# Shaping a minibinder against a DUF306 domain-containing protein

A tryptophan on a loop, just after a tyrosine set between two prolines, was the most distinctive residue of the site. It belonged to the target, a DUF306 domain-containing protein from Rhodobacterales. All structures and binding outcomes described here were computed rather than measured.

Target sequence: MLRAIALVPLLALLQCDKDETVAAYGAGGKIWRLQEIDRQPFQASATLSFSEEGRIAGEGPCNSYSGVQAAPYPWFEVKNLSATHMACPDLEAEGSYFAALMAMTQSEVSGDVLILRNEDGHEMVFTAAE

Starting binder, 65 residues: MSEEFRERFRKMFLRIRNYSPEEIDEVAEKVKNDPEYRDLLAQVRGMRNTRARIDKYHRLYKKKR

This is the structural model for those sequences.
Amino acid sequence: MLRAIALVPLLALLQCDKDETVAAYGAGGKIWRLQEIDRQPFQASATLSFSEEGRIAGEGPCNSYSGVQAAPYPWFEVKNLSATHMACPDLEAEGSYFAALMAMTQSEVSGDVLILRNEDGHEMVFTAAE
Amino acid sequence: MSEEFRERFRKMFLRIRNYSPEEIDEVAEKVKNDPEYRDLLAQVRGMRNTRARIDKYHRLYKKKR
């Protein structure tokens, strides 16, 4: 019987401090290396990790960064992205990476593959590094 | 998108996360006469990557050991 009324929203408010993010569903405890944006190989280096409950961190092509990601899996939303201010040859790629990451609204994780996407058809593919 | 919809979507997504295509077809049959759940299942299925696509990425970007 799949007609159950969604009474869970009130109880979910009582549980808002639980880690319900993609980190709890397989993404936590790993360093994710970006492989593709929109089905094209990413030409620089970028990593993503789920550093603490509701937070992300990583290394962009030029700068270290961190932010908030508290949306429950399979949803995804980066807020308050903050990065150091080093210049390097890959700064344009870094801008593309941050823009793409800030635009993602959905996540899917299976084993060592993490895919982020949005409703506009954009996507990012990460794989786990050691 | 409302928080209620996102939570209903999340519950269905998590329920069928590891289902085979045959198991998903069984759910689809059970909800075929409930338009709200039928439409919800269709949206959840549309979001998921297929197993073949995930397997492709595993092969292309195999983790080094």

In the starting model, the binder's first helix lay against the target loop from Pro72 to Trp75, while its third helix crossed the target's strands. Each step made one or more substitutions in the incumbent, the best design up to that point.

## Step 1. Lys11 to Ile

With Lys11 to Ile, predicted binding held steady. Neither side chain at this first-helix position kept in contact with the target, which probably explained why losing a charge mattered so little. The starting design remained the incumbent.

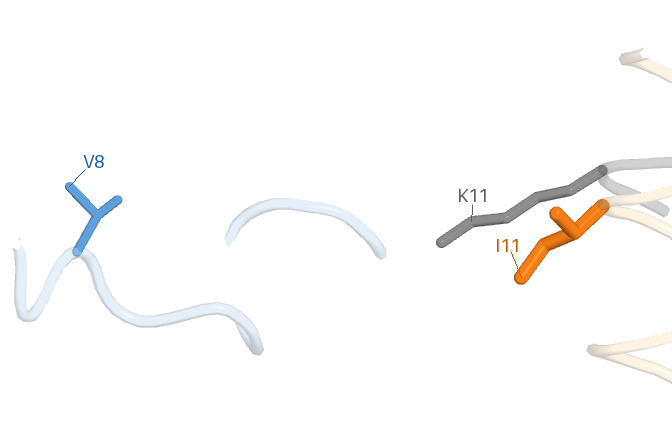
Lys11 to Ile, with the old side chain in gray, the new one in orange and target Val8 in blue. These views use one predicted model apiece and draw its polar contacts as dashes; the text goes by what most predictions agree on, which may be fewer bonds.

## Step 2. Arg51 to Lys and Lys62 to Leu

The variant with Arg51 to Lys and Lys62 to Leu was predicted to bind far better, and it became the incumbent. Both positions lay in the third helix. Arg51 had only grazed target Ser110, and its replacement made no lasting contact. Lys62 had been free of the target, whereas leucine settled against target Asp112 and Thr127. This added packing was the likelier source of the gain, although neither substitution was tried alone.

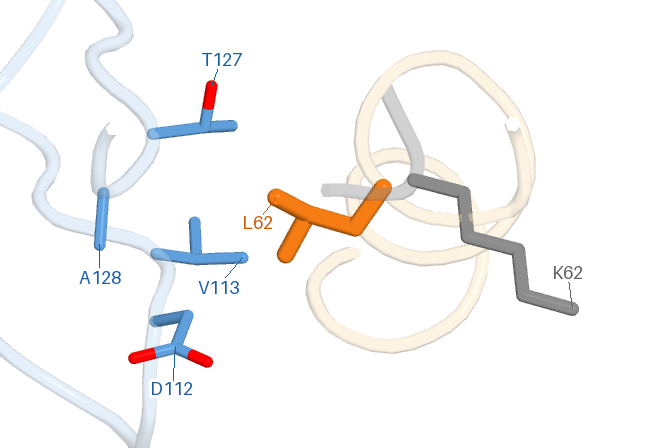
Lys62 to Leu, with target Asp112, Val113, Thr127 and Ala128.

## Step 3. Tyr61 to Leu

Tyr61 to Leu was a predicted regression from the incumbent and was set aside. From the third helix, the tyrosine had rested on target Gln35, Glu36 and Thr127 and hydrogen-bonded to Glu36. Leucine touched only target Asp112 and Thr127, while the binder's neighbouring Leu62 lost both of those contacts. A nonpolar side chain apparently could not stand in for the ring's reach and its hydroxyl.

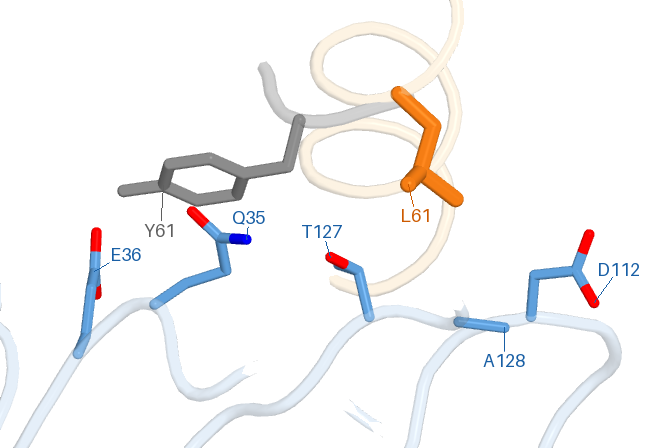
Tyr61 to Leu, with target Gln35, Glu36, Asp112 and Thr127.

## Step 4. Phe13 to Glu

Under Phe13 to Glu, the modelled interface became far weaker. The first-helix phenylalanine had lain against target Tyr73 and Pro74, and with glutamate the binder could not be placed reliably. Those two rings offered a largely nonpolar surface, probably a poor exchange for the water around a carboxylate. Phe13 stayed.

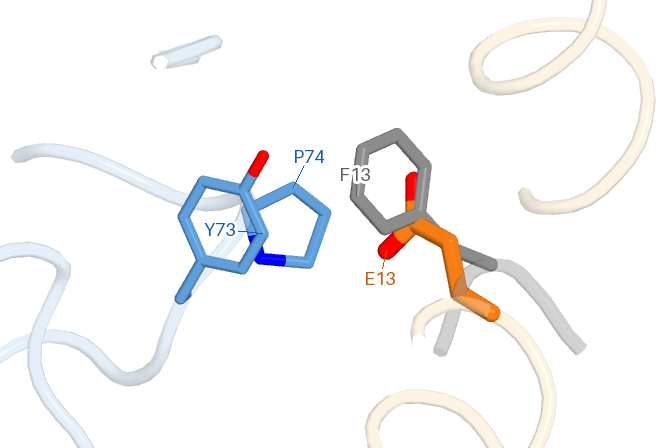
Phe13 to Glu, with target Tyr73 and Pro74.

## Step 5. Arg10 to Met

The interface after Arg10 to Met was predicted to be far less stable. This first-helix arginine had done three jobs on the target: a salt bridge with Glu20, a hydrogen bond to the Tyr73 backbone, and packing against Pro72 and Pro74. The variant yielded no dependable arrangement and was dropped. Methionine offered length and a nonpolar surface, so the missing polar interactions were a likely cause.

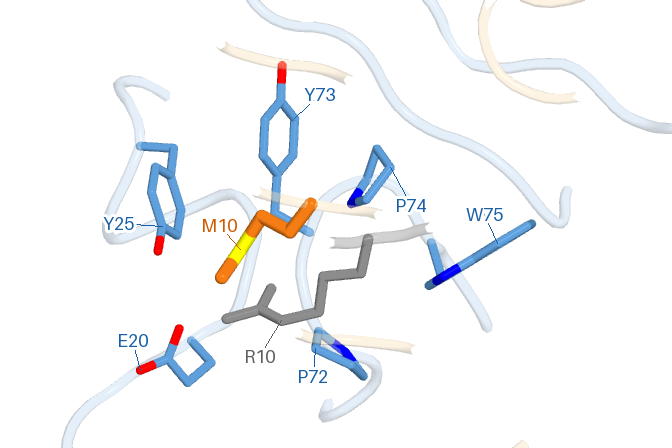
Arg10 to Met, with target Glu20, Tyr25 and Pro72 through Trp75.

## Step 6. Arg10 to His and Arg53 to Gln

In the predictions, the variant with Arg10 to His and Arg53 to Gln performed far worse than the incumbent, and its placement was uncertain. Histidine, short and mostly uncharged, probably could not reproduce the links to target Glu20 and Tyr73. In the third helix, Arg53 had formed a salt bridge with target Glu123, though near the like charge of target Arg39. Either substitution could have hurt, and neither was kept.

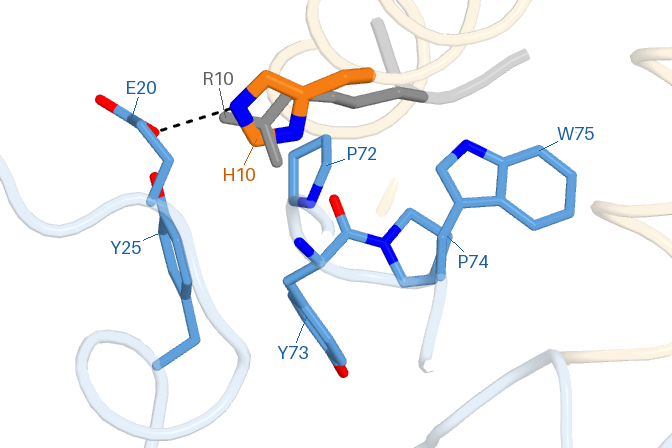
Arg10 to His, with target Glu20, Tyr25 and Pro72 through Trp75.

## Step 7. Tyr61 to Asn

With Tyr61 to Asn, predicted binding weakened sharply. Asparagine merely brushed target Thr127, giving up the contacts with Gln35 and Glu36. The binder shifted, and its Asn49 lost hydrogen bonds to target Glu108. Taken with the milder loss for leucine, this suggested that position 61 needed bulk, which polarity could not replace. Tyrosine was retained.

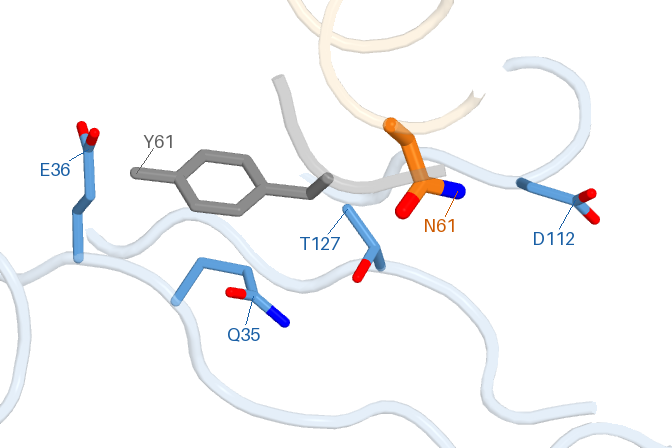
Tyr61 to Asn, with target Gln35, Glu36, Asp112 and Thr127.

## Step 8. Arg6 to Lys

The Arg6 to Lys variant was predicted to bind better and became the incumbent. In the first helix, both residues leaned on target Trp75 and made a backbone hydrogen bond to it. These unchanged contacts did not explain the gain.

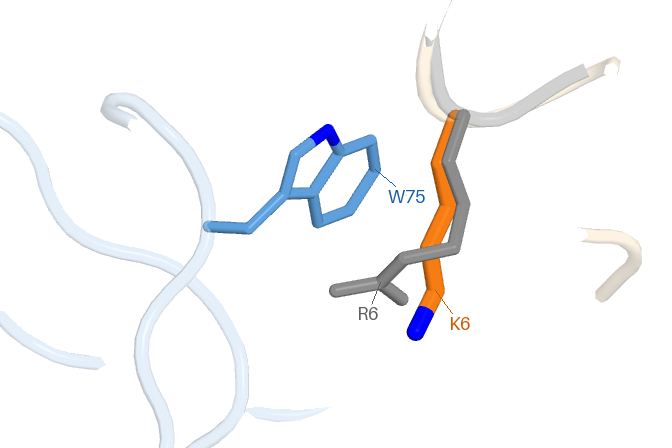
Arg6 to Lys, with target Trp75.

## Step 9. Phe9 to Val and Asn49 to Trp

Phe9 to Val with Asn49 to Trp marked a large predicted regression. In the first helix, the smaller valine still touched target Trp75 but no longer Pro74. In the third, tryptophan spread over target Glu108, Ile115 and Arg117, keeping the backbone hydrogen bond to Glu108 but losing asparagine's side-chain bond. Binder Arg17 also left target Tyr25. The extra packing seemingly could not offset these losses, and the pair was discarded.

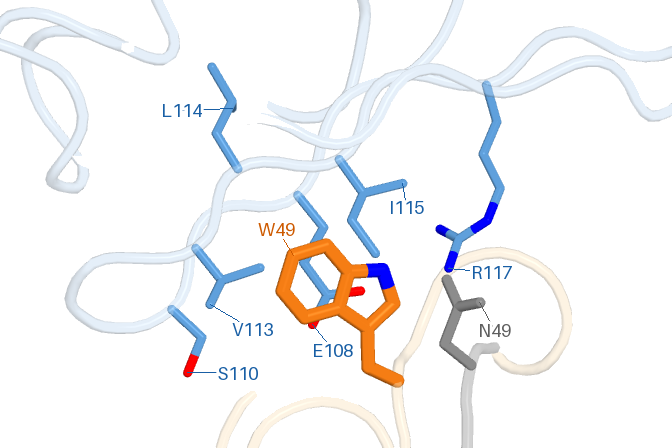
Asn49 to Trp, with target Glu108, Ser110, Ile115 and Arg117.

## Step 10. Leu14 to Arg, Met47 to His and Arg65 to Asp

Under Leu14 to Arg, Met47 to His and Arg65 to Asp, the computed interface became much weaker, with no trustworthy placement. Leu14 had nestled against target Tyr25 and Tyr73, and Met47 against target Pro74 and Gln106. The terminal Arg65 had touched target Glu130 and hydrogen-bonded to the Ala128 backbone. Making two nonpolar contacts polar and bringing an acid near a glutamate could each have contributed. The incumbent stood.

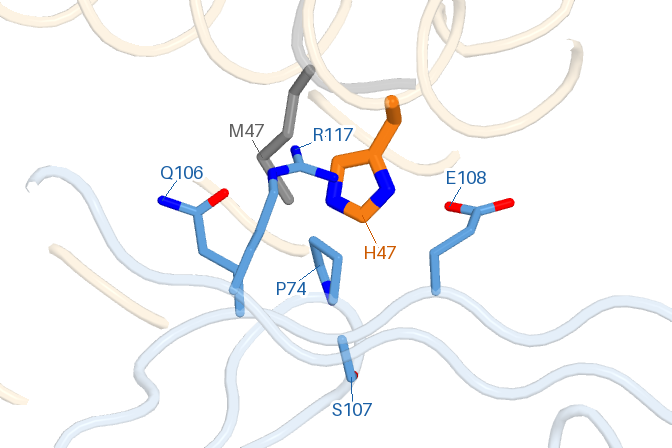
Met47 to His, with target Pro74, Gln106, Glu108 and Arg117.

## Step 11. Leu14 to Gln

After Leu14 to Gln, the interface was expected to be far less stable, and the binder found no convincing position. This step isolated the first-helix leucine. Glutamine was of similar size but polar, which implied that target Tyr25 and Tyr73 needed a hydrophobic partner. Leucine stayed.

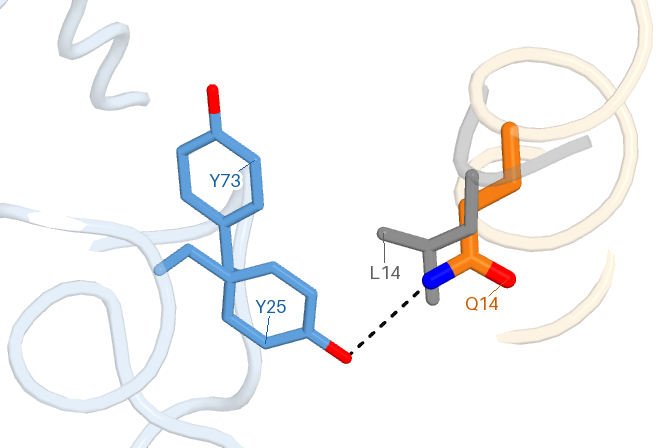
Leu14 to Gln, with target Tyr25 and Tyr73.

## Step 12. Arg48 to Asp, Tyr57 to Val and Tyr61 to Ala

The variant with Arg48 to Asp, Tyr57 to Val and Tyr61 to Ala was predicted to perform far worse than the incumbent. Aspartate put a like charge beside target Glu108, which arginine had only skimmed. Val57 kept target Val113 and Val125 but lost Ile115, and Ala61 reached only target Thr127. Repulsion and thinner packing along the third helix were both plausible causes, and none of the three was kept.

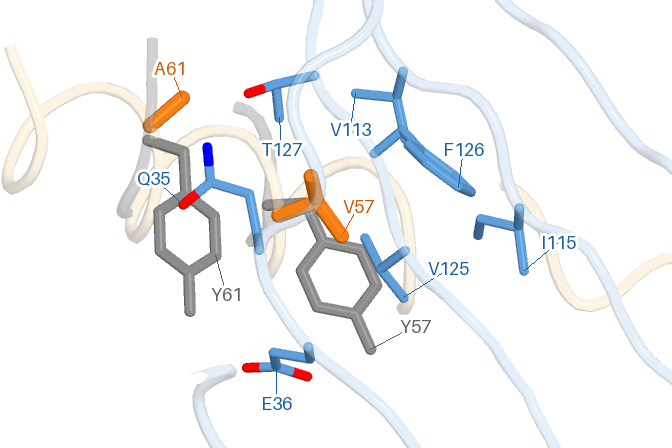
Tyr57 to Val and Tyr61 to Ala, with target Gln35, Glu36, Val113, Ile115, Val125 and Thr127.

## Step 13. Met1 to Val, Arg48 to Leu and Ile54 to Asp

With Met1 to Val, Arg48 to Leu and Ile54 to Asp, predicted binding fell steeply. Met1 had rested on target Trp75, Arg48 had grazed target Glu108, and Ile54 had sat against target Ser110 and Val113. None of the replacements held a contact, and the binder moved. A charge in isoleucine's place was a reasonable suspect, though not tested alone. The variant was dropped.

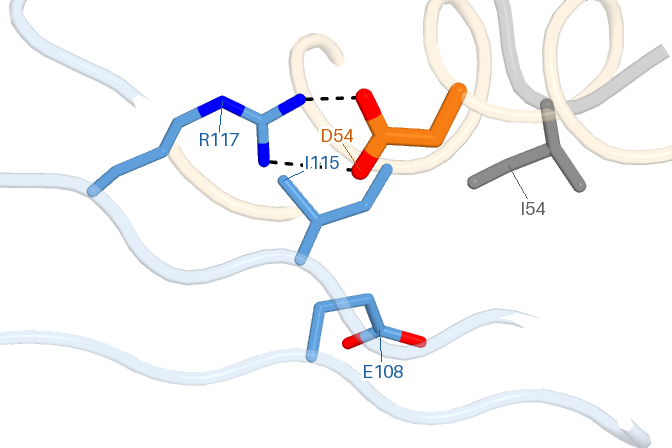
Ile54 to Asp, with the old binder laid onto the new pose beside target Glu108, Ile115 and Arg117.

## Step 14. Leu14 to Ser and Tyr57 to Phe

The variant with Leu14 to Ser and Tyr57 to Phe was computed to bind far worse, and could not be positioned with confidence. Small, polar serine was unlikely to cover target Tyr25 and Tyr73 as leucine had. Phenylalanine preserved the ring that had lain on target Val113, Ile115 and Val125, but the value of tyrosine's hydroxyl could not be separated from the change at position 14. Neither was adopted.

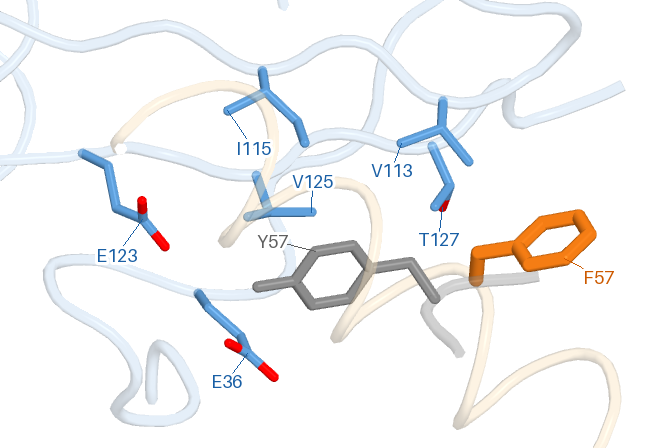
Tyr57 to Phe, with the variant laid onto the earlier design's pose beside target Glu36, Val113, Ile115, Glu123 and Val125.

## Step 15. Gly46 to Ala

Gly46 to Ala brought essentially no predicted change from the incumbent. The third-helix glycine had no lasting target contact, and alanine only just reached target Arg117, apparently too lightly to matter. The incumbent was unchanged.

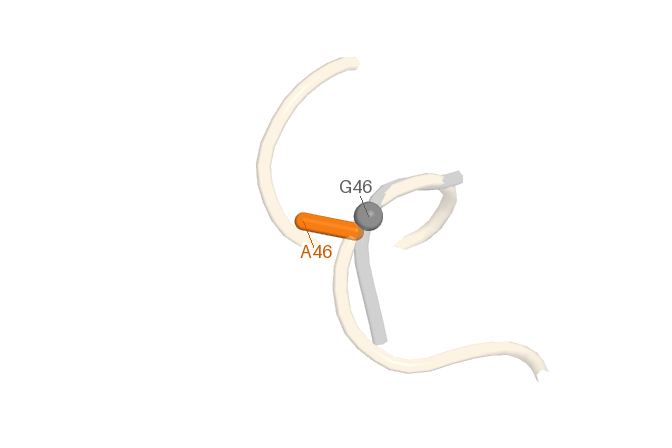
Gly46 to Ala, with no target residue close enough to be drawn.

## Step 16. Phe9 to Asn and Tyr57 to Ile

Under Phe9 to Asn and Tyr57 to Ile, the modelled interface weakened greatly. Asparagine, like valine earlier, kept target Trp75 but lost Pro74, while isoleucine retained tyrosine's partners, target Val113, Ile115 and Val125. Binder Lys6 lost its backbone bond to Trp75, and binder Met47 left Pro74 and Gln106. This pointed to a looser hold on the target loop without isolating either substitution. Both were rejected.

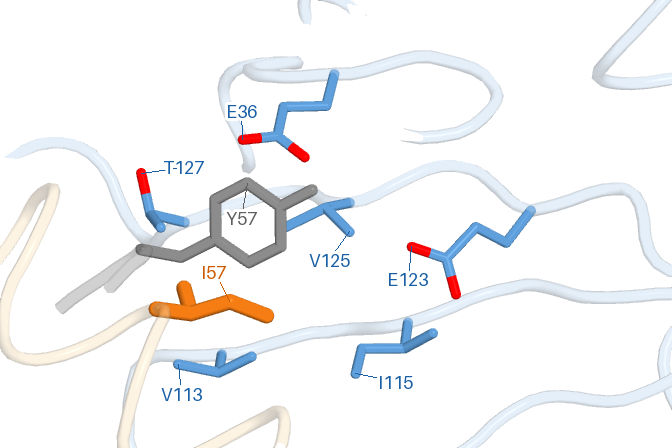
Tyr57 to Ile, with target Glu36, Val113, Ile115 and Val125.

## Step 17. Arg17 to Asn and Arg65 to Val

The interface after Arg17 to Asn and Arg65 to Val was predicted to be less stable. Both arginines sat in binder loops. Arg17 had touched target Tyr25 and hydrogen-bonded to its backbone, while Arg65 had reached target Ala128 and Glu130. The replacements, presumably too short, held no contacts, and the arginines stayed.

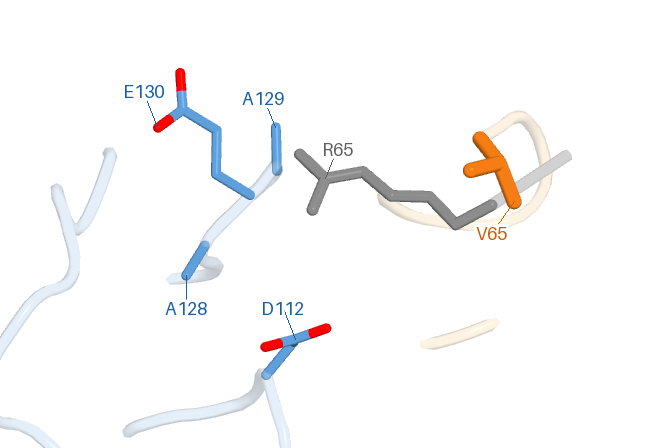
Arg65 to Val, with target Asp112, Ala128, Ala129 and Glu130.

## Step 18. Pro21 to Val, Gln43 to Phe and Gly46 to Ala

The variant with Pro21 to Val, Gln43 to Phe and Gly46 to Ala performed far better in the predictions and became the incumbent. None of the old residues had held a target contact, nor did Val21 in the second helix. In the third, Phe43 met target Trp75, Gln106 and Glu119, and Ala46 now pressed on target Arg117. Binder Thr50 gained packing on target Glu108 and Ile115, while binder Met47 left Pro74 and Gln106. Since alanine alone had been neutral, the new aromatic contact was an attractive explanation, but the gain belonged to the trio.

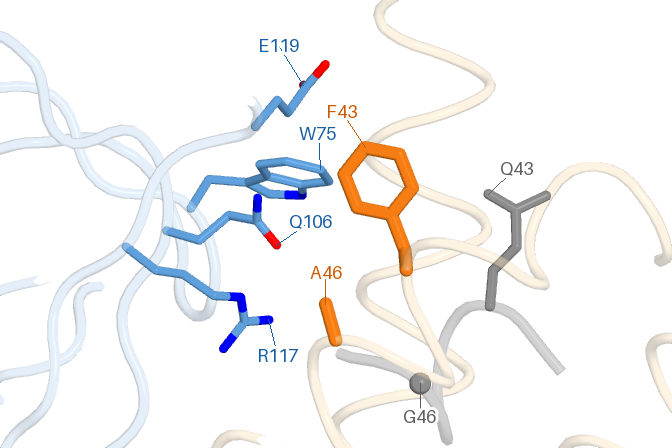
Gln43 to Phe and Gly46 to Ala, with target Trp75, Gln106, Arg117 and Glu119.

## Step 19. Arg53 to Tyr

With Arg53 to Tyr, predicted binding weakened. In this incumbent, the arginine formed salt bridges with target Glu36 and Glu123. Tyrosine hydrogen-bonded to Glu36 and lay against target Arg39, Ile115 and Val125, while binder Ala46 lost target Arg117. The salt bridges seemed worth more than the new packing, despite the like charge of Arg39, and arginine was retained.

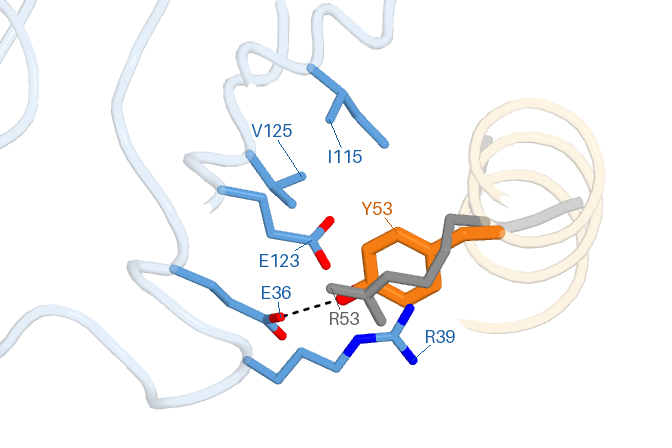
Arg53 to Tyr, with target Glu36, Arg39, Ile115, Glu123 and Val125.

## The resulting design

The best design came from step 18. It carried Arg6 to Lys, Pro21 to Val, Gln43 to Phe, Gly46 to Ala, Arg51 to Lys and Lys62 to Leu, and was predicted to bind far better than the start, with a confidently modelled interface.

Final sequence: MSEEFKERFRKMFLRIRNYSVEEIDEVAEKVKNDPEYRDLLAFVRAMRNTKARIDKYHRLYLKKR

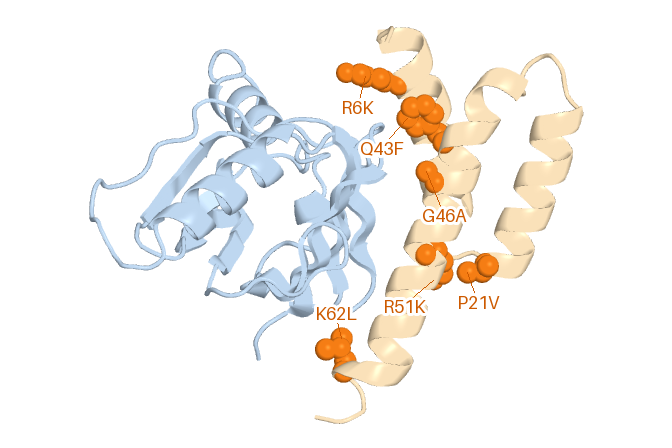
The whole final complex, with the target in pale blue, the binder in pale orange and side chains that differ from the start as orange spheres.

## What the target wanted from a binder

On the binder's first helix, the predictions favored Arg10 for target Glu20 and the Tyr73 backbone, with nonpolar Phe13 and Leu14 against the target's tyrosine and proline rings. Single substitutions at each were very costly. Lysine was preferred to arginine at position 6, while support for an aromatic Phe9 came only from paired changes.

On the third helix, they favored a positive Arg53 by target Glu36 and Glu123, and a large, hydrogen-bonding Tyr61. Combined changes also supported Phe43 with Ala46, nonpolar Ile54 and Leu62, and, less clearly, Tyr57 over the target's strands.

The changes to avoid, by these predictions, were placing polar or charged side chains against the nonpolar rings, shrinking the contacting aromatics, and trading salt bridges for packing. Both large predicted gains included a new hydrophobic side chain at a position that had previously made no lasting contact with the target.